Biochemist: Which surface of the target does this binder cover?

Structural biologist: The start of a helix and the neighbouring loops and strands of a bacterial enzyme, 2-amino-4-hydroxy-6-hydroxymethyldihydropteridine pyrophosphokinase. All structures and binding outcomes here are computed predictions, not experimental findings.

Biochemist: The target sequence is: MDTETTQSQPLWIALGSNLGDRLAILRGAKKALAKIAGLRLVGSSSLYRTAPVGGPTGQGEYLNAVLQFEATLAPFTLLERCQQIELDFGRERQERWGARTLDLDLIAYGTLCLTTTDLQLPHPRAHERRFVLAPLAELVPTLSLPGQPYRVAELLATLPGEDEVTRATDLLW

The 63-residue minibinder starts as: RRWYFTPPDYSELAEEFYRRHRERIRREGLRSPSDLDQLGWQAYLAYQNGDREYYEELLDLLA

This is the structural model for those sequences.
């Protein structure tokens, strides 16, 4: 293994927003993430509309996506950067709702398995979440998450609720 | 050989890295936690890949 050229690892981050101008929030978050030193954006999924549990409504409906990076940044430093971005976008929306309007989740970082209190990789629930697996399968359908026996596309096919997460072909981001 | 044992948690490696090199860090002004976390991460990856020479080189950077 050549350490000078192989220290980057593939990284997938899931994004979600269900309050405020969701499209503008996700576009801003994508731009902010792409500016982090040690991250290089290499793929963006489509946006997906995700119904809240039990039903579709305009209020509480998510826009979800996944970004793929090549990354050299240490996992806990990456977490801190992501948390700061969430705070920055939540702060811009506080006067209206008082709650966070942007969710960033680290889904997988190479083959790293990490189970600390502050950070779990791969994300412990990614394999159960259609709003993560659908955009992830768009980017990397043959990926196997550490600890999962099936590829992402195969995992997605086993999940219920296929009508609860739909690709937003009318939006670009 | 330690390359065949269970690899360390990168958090523990980074903390041991800080402990071993604390005086040099203070003397040379390496003040960012991110810089030290990054060195620990690269050492972890070198260890995981069996690159003993690079791992030891990274440990020596703060000597």
């Amino acid at each position: 293994m050549d350490t000078e050229t192989t220290q980057s690892q593939p990284l997938w981050i899931a994004l979600g927003s269900n309050l405020g101008d969701r499209l503008a929030i996700l576009r801003g978050a994508k731009k902010a993430l792409a500016k982090i030193a040690g991250l290089r954006l290499v793929g963006s999924s489509s946006l997906y509309r995700t119904a809240p549990v039990g039903g579709p409504t305009g209020q509480g409906e998510y826009l979800n996506a996944v970004l793929q990076f090549e990354a050299t940044l240490a996992p806990f430093t990456l977490l801190e950067r992501c948390q700061q971005i969430e705070l920055d976008f939540g702060r811009e929306r506080q006067e209206r709702w008082g709650a966070r309007t942007l969710d960033l989740d680290l889904i997988a970082y190479g083959t790293l398995c990490l189970t600390t209190t502050d950070l779990q990789l791969p994300h412990p629930r990614a394999h159960e979440r259609r709003f993560v697996l659908a955009p992830l399968a768009e980017l990397v359908p043959t990926l196997s998450l550490p600890g999962q026996p099936y590829r992402v596309a195969e995992l997605l096919a086993t999940l219920p609720g296929e009508d609860e997460v739909t690709r937003a072909t009318d939006l670009l981001w | 050989r330690r390359w065949y044992f269970t690899p360390p948690d990168y958090s523990e490696l980074a903390e041991e890295f800080y402990r071993r090199h604390r005086e040099r860090i203070r003397r040379e002004g390496l003040r960012s936690p991110s810089d030290l976390d990054q060195l620990g991460w690269q050492a972890y990856l070198a260890y995981q890949n069996g690159d003993r020479e690079y791992y030891e080189e990274l440990l020596d950077l703060l000597a």

The first swaps are D37L and Q38L, in the binder's second helix. Is it correct to say that this variant outperforms the start?

Structural biologist: The start has no reliable pose to read contacts from, and the variant is predicted to underperform it. It also lacks a reliable pose, so contacts cannot explain why. The start remains the current lead.

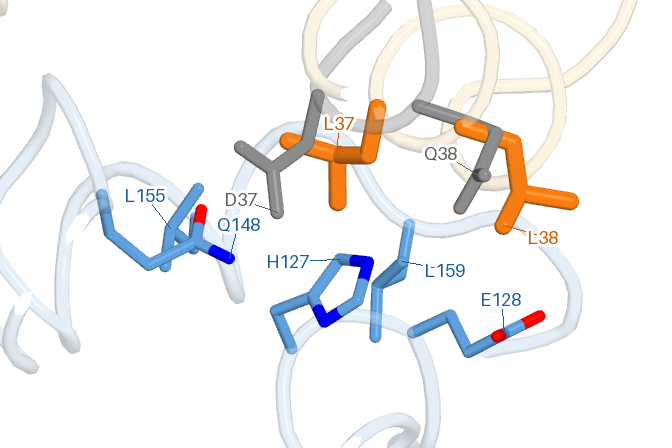
D37L and Q38L near target H127, E128 and L155, with the old binder overlaid on the new pose; old side chains are gray, new ones orange and target residues blue. Each close-up shows one of several predicted models, with close polar atoms joined by dashes; the discussion ignores those that don't recur across predictions.

Biochemist: What's the binding outcome of D35E and D37E, in that same unplaced helix?

Structural biologist: A predicted improvement, and both carry forward. Binder E35 makes no steady contact, but E37 rests against target A74 and F76, hydrogen-bonding to T77 and the backbone of F76 and T77. Glutamate's extra length probably lets its carboxylate reach the exposed amides where the target helix begins.

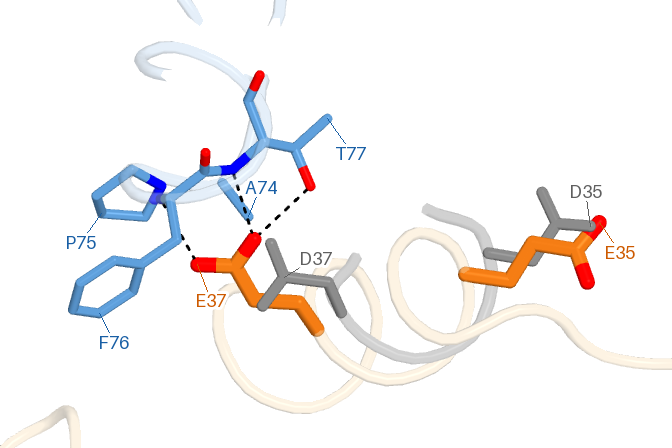
D37E and D35E, with target A74, P75, F76 and T77.

Biochemist: Next come A14L, Q42N and Y54R. A14, in the first helix, has no steady partner, Q42 lies against target T6, and Y54, in the third helix, grazes target T5 and T6. Upgrade or downgrade?

Structural biologist: A predicted upgrade, so all three stay. L14 meets target F76, N42 hydrogen-bonds to target T6, and R54 brushes target D2. Binder Y10 gains target L112, while binder L45 loses target Q7. Covering an aromatic ring with leucine plausibly helps, though no swap is isolated.

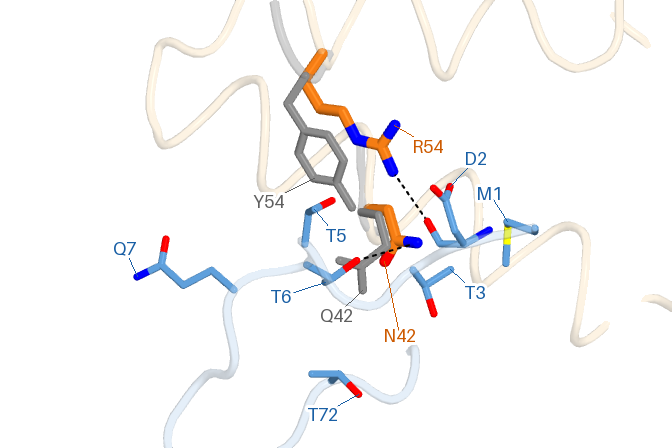
Q42N and Y54R, with target D2, T5, T6 and Q7.

Biochemist: In the second helix, Y44 contacts target L112 and N49 hydrogen-bonds to target Q7. Does Y44W with N49R outperform the current lead?

Structural biologist: No, predicted performance is on par, and neither stays. R49 keeps the bond and adds a salt bridge to target E4, but W44 only skims target L112. The effects may cancel.

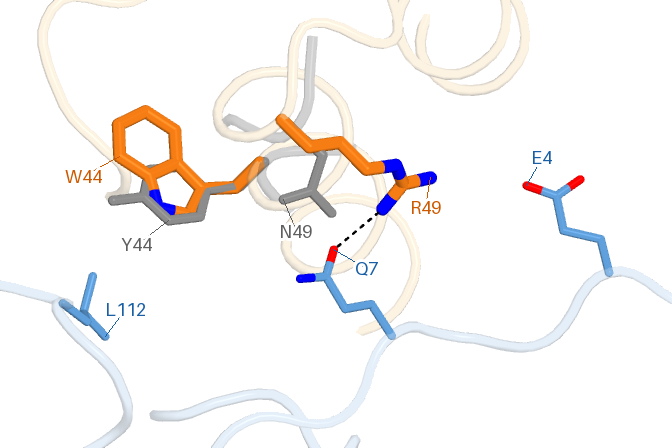
N49R and Y44W, with target E4, Q7 and L112.

Biochemist: What comes of R24T and L59M, in the first and third helices, where neither residue steadily touches the target?

Structural biologist: An improvement in modelled binding, making this the current lead. The new residues have no steady partners either, so contacts don't explain the gain.

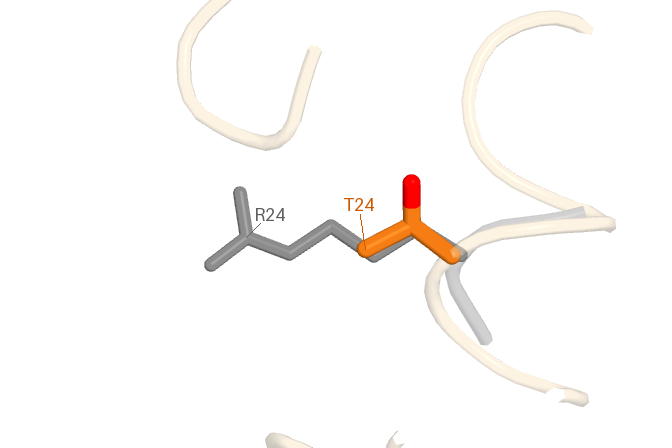
R24T, with no target residue close enough to draw.

Biochemist: E37 bonds to the start of the target helix, while binder L58, in the third helix, has no partner. Is E37V with L58R an upgrade or a downgrade?

Structural biologist: A large predicted downgrade, with no dependable pose left. Valine cannot supply glutamate's hydrogen bonds, a likely cause, although L58R may contribute.

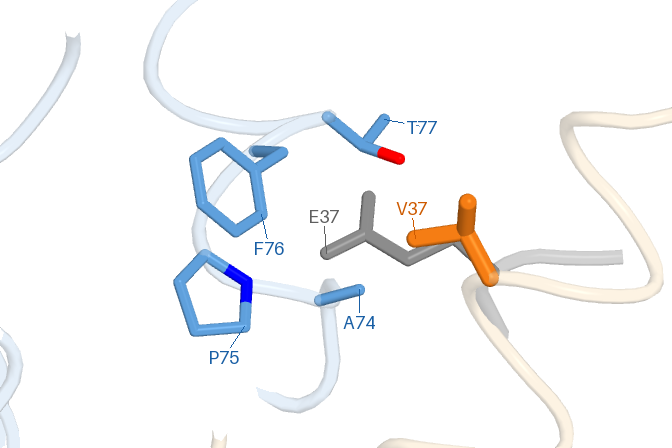
E37V, with target A74, P75, F76 and T77.

Biochemist: In the first helix, S11 grazes target L114 and T116, and E28 has no steady contact. Do S11V and E28R beat the current lead?

Structural biologist: No, they are predicted to match it and are dropped. V11 settles against target F76, apparently adding little, and binder R28 finds no partner.

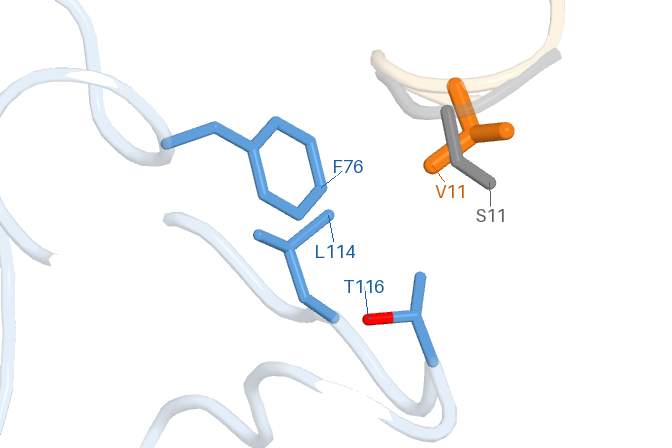
S11V, with target F76, L114 and T116.

Biochemist: What's the outcome of Y10P with E37Q? Y10, in the first helix, nestles among target P75, F76, L112 and L114, and E37 holds the target helix.

Structural biologist: A large reduction in predicted binding. The pose shifts, P10 disengages, and Q37 only brushes the target helix. Binder L14 moves from target F76 to L112, and binder Y18 takes up F76. Losing the ring and losing the charge could both matter.

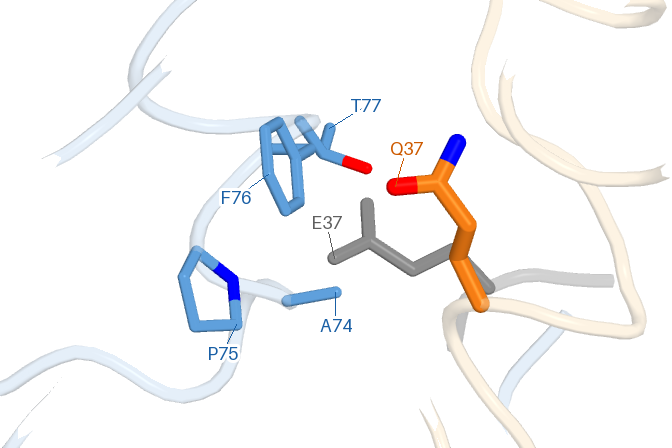
E37Q, with target A74, P75, F76 and T77.

Biochemist: Are E37A, R54E and L61F an upgrade or a downgrade? Only E37 is engaged, at target A74, F76 and T77; binder R54 and loop residue L61 currently lack partners.

Structural biologist: A steep predicted downgrade. A37 scarcely reaches target A74 and T77, and binder S34 loses T77, though binder W41 gains a hydrogen bond to target Y109. Alanine's inability to replace the carboxylate probably dominates.

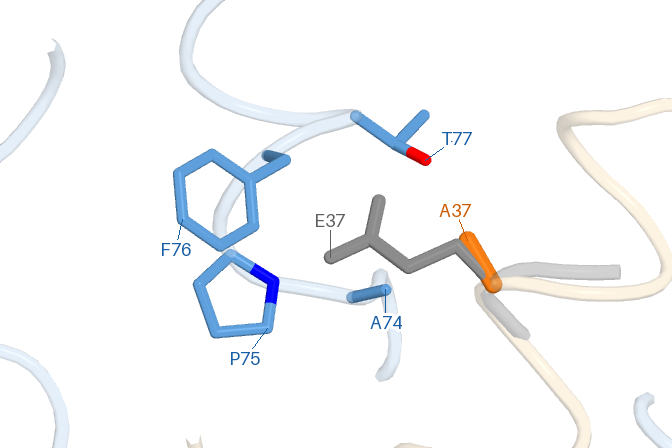
E37A, with target A74, P75, F76 and T77.

Biochemist: Binder L30 sits in a loop without steady contact, and N49 bonds to target Q7. Is it correct that L30P with N49R outperforms the current lead?

Structural biologist: No, computed binding is on par, so neither is kept. P30 stays unengaged and R49 merely grazes target T5 and Q7, suggesting that bond is dispensable.

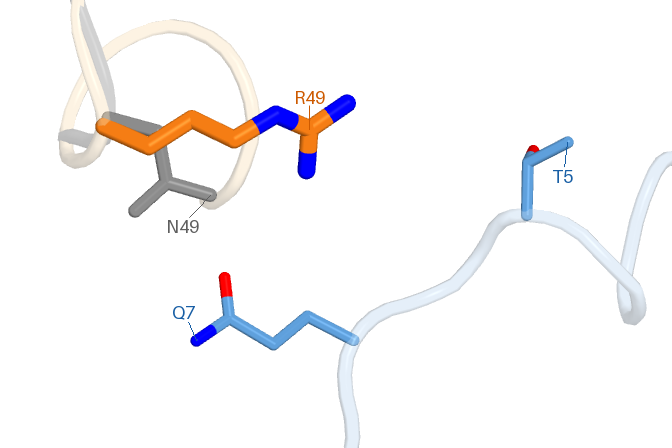
N49R, with target T5 and Q7.

Biochemist: What follows from L14A, L45R and R54Y? L14 covers target F76, L45 in the second helix meets target Q9, and binder R54 is free.

Structural biologist: A large predicted reduction. A14 loses its contact, and binder N49 its bond. Yet R45 hydrogen-bonds to target Q9, and Y54 lies along target T3, E4 and T5. Contacts near the target's N-terminus may be poor compensation for lost hydrophobic packing.

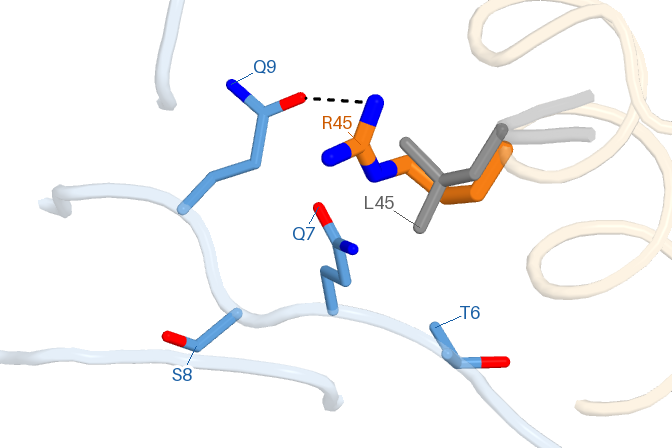
L45R, with target T6, Q7, S8 and Q9.

Biochemist: This round combines N42V, L45Y and L61F. N42 now just brushes target T6, L45 meets target Q9, and binder L61 is free. Upgrade or downgrade?

Structural biologist: A severe predicted downgrade, with no trustworthy pose. Tyrosine, like arginine, may fit binder position 45 poorly, but the swaps cannot be separated.

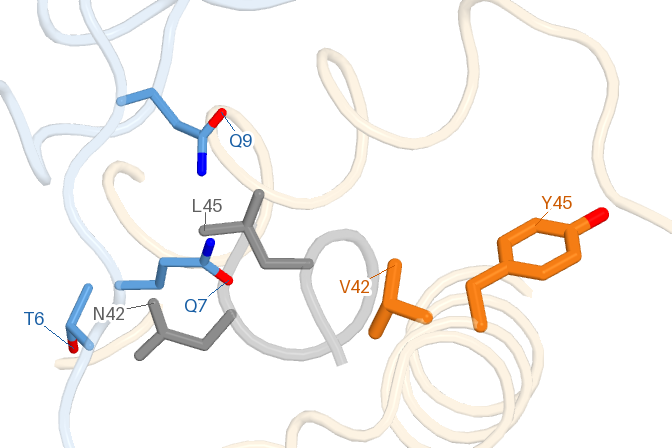
L45Y and N42V overlaid on the earlier pose, with target T6, Q7 and Q9.

Biochemist: The binder's own T6 is an unengaged loop residue, while N49 bonds to target Q7. Does T6V with N49R outperform the current lead?

Structural biologist: No, the prediction is level, and the current lead stands. V6 finds no partner and R49 preserves the bond, so the interface changes little.

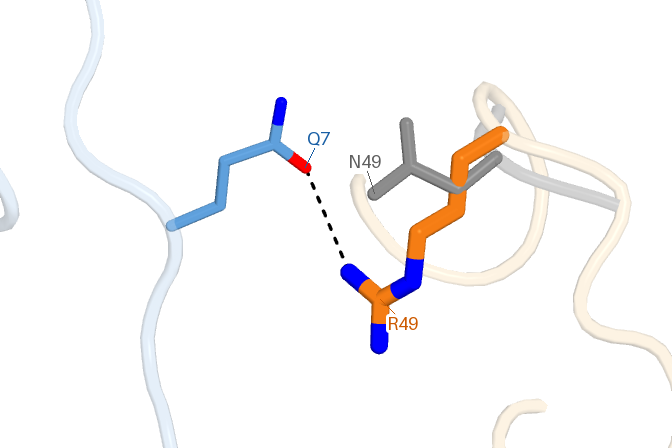
N49R, with target Q7.

Biochemist: What's the outcome of D9M and A46K? Loop residue D9 skims target C113, and A46, in the binder's second helix, has no steady contact.

Structural biologist: A large drop in expected binding. The pose shifts and neither new residue engages. Both swaps make the binder more positive, but the contacts reveal no clear cause.

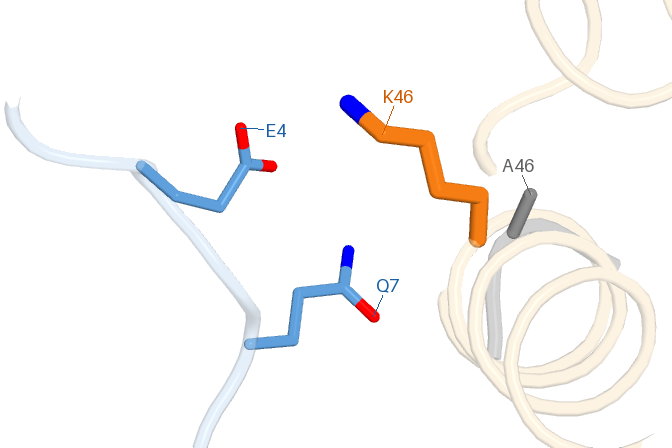
A46K, with target E4 and Q7.

Biochemist: Is Y10V with L61M an upgrade or a downgrade? Y10 spans target P75, F76, L112 and L114, while binder L61 is free.

Structural biologist: A large predicted downgrade. The pose moves, V10 has no steady partner, and M61 grazes target M1. Like proline, valine seems too small to bridge that hydrophobic patch.

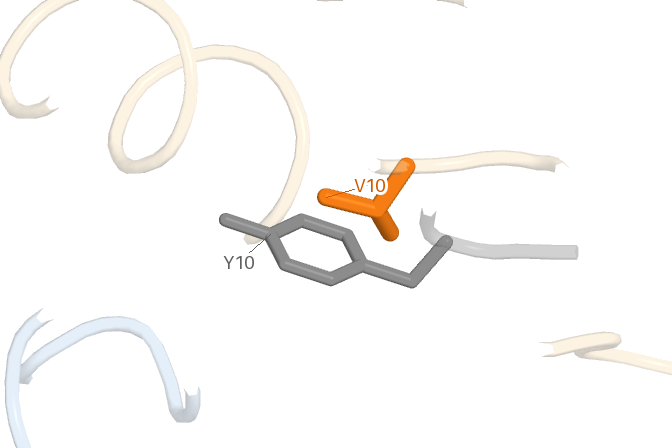
Y10V, with the old binder overlaid on the new pose and no target residue close enough to draw.

Biochemist: Do D9E, E37P and L58I outperform the current lead? D9 skims target C113, E37 bonds to target F76 and T77, and binder L58 is free.

Structural biologist: No, they are predicted to underperform badly, leaving no reliable pose. Proline removes the carboxylate and may also distort the binder's helix.

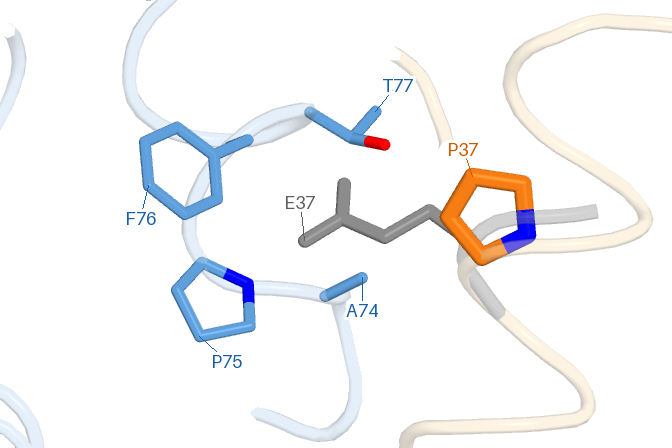
E37P, with target A74, P75, F76 and T77.

Biochemist: What results from E37K, R54Y and L61M? Again only E37 has steady contacts, at the start of the target helix.

Structural biologist: A large predicted reduction. K37 touches target F76 and forms a salt bridge with target E80, but glutamate's hydrogen bonds vanish and binder S34 loses target T77. The salt bridge apparently cannot replace them.

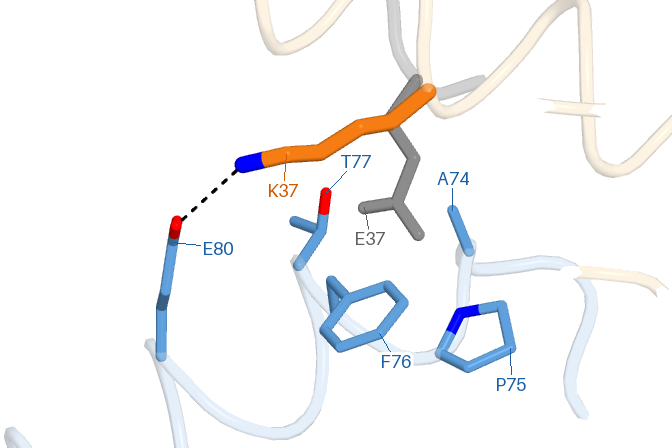
E37K, with target A74, F76, T77 and E80.

Biochemist: S34, in the second helix, rests on target T77, and binder L58 is free. Are S34N and L58W an upgrade or a downgrade?

Structural biologist: Neither; a predicted sideways move, and they aren't kept. N34 hydrogen-bonds to target T77 and E80, and W58 brushes target T5. The new bonds may only replace bonds to water.

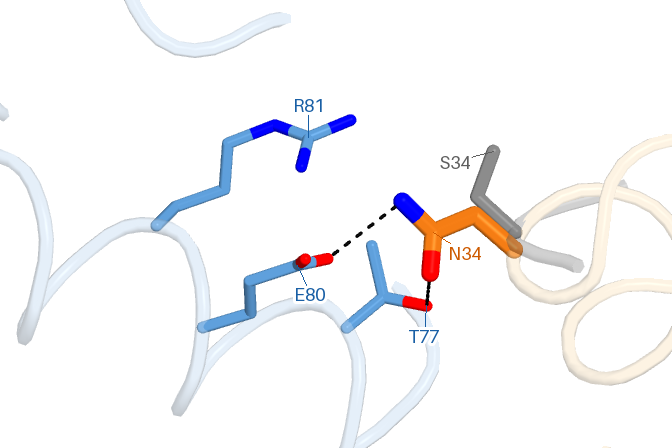
S34N, with target T77, E80 and R81.

Biochemist: Which design is best overall?

Structural biologist: The one from round five, predicted to bind far better than the start, with a confidently modelled interface. It carries A14L, R24T, D35E, D37E, Q42N, Y54R and L59M: RRWYFTPPDYSELLEEFYRRHRETIRREGLRSPSELEQLGWNAYLAYQNGDRERYEELMDLLA

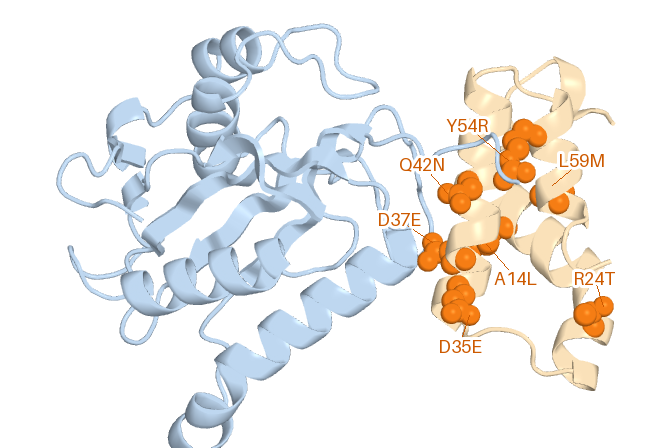
The final complex, with the target pale blue, the binder pale orange and side chains that differ from the start as orange spheres.

Biochemist: So what does this target want from a binder?

Structural biologist: The predictions favor glutamate at binder position 37, bonding to the backbone of target F76 and T77. Every variant replacing it fares far worse, though always alongside other swaps. They also favor a large aromatic like Y10 across target P75, F76, L112 and L114, and a hydrophobic residue like L14 against target F76.

Binder Q38 and W41 bond to the backbone of target T72, with W41 also covering target A74, P75, Y109 and L112, although neither contribution is tested alone. Binder positions 34 and 49 tolerate the polar alternatives tried. The predictions argue against shrinking binder positions 10 or 14, perhaps against enlarging L45, and against trading the central contacts for extra polar ones at the rim.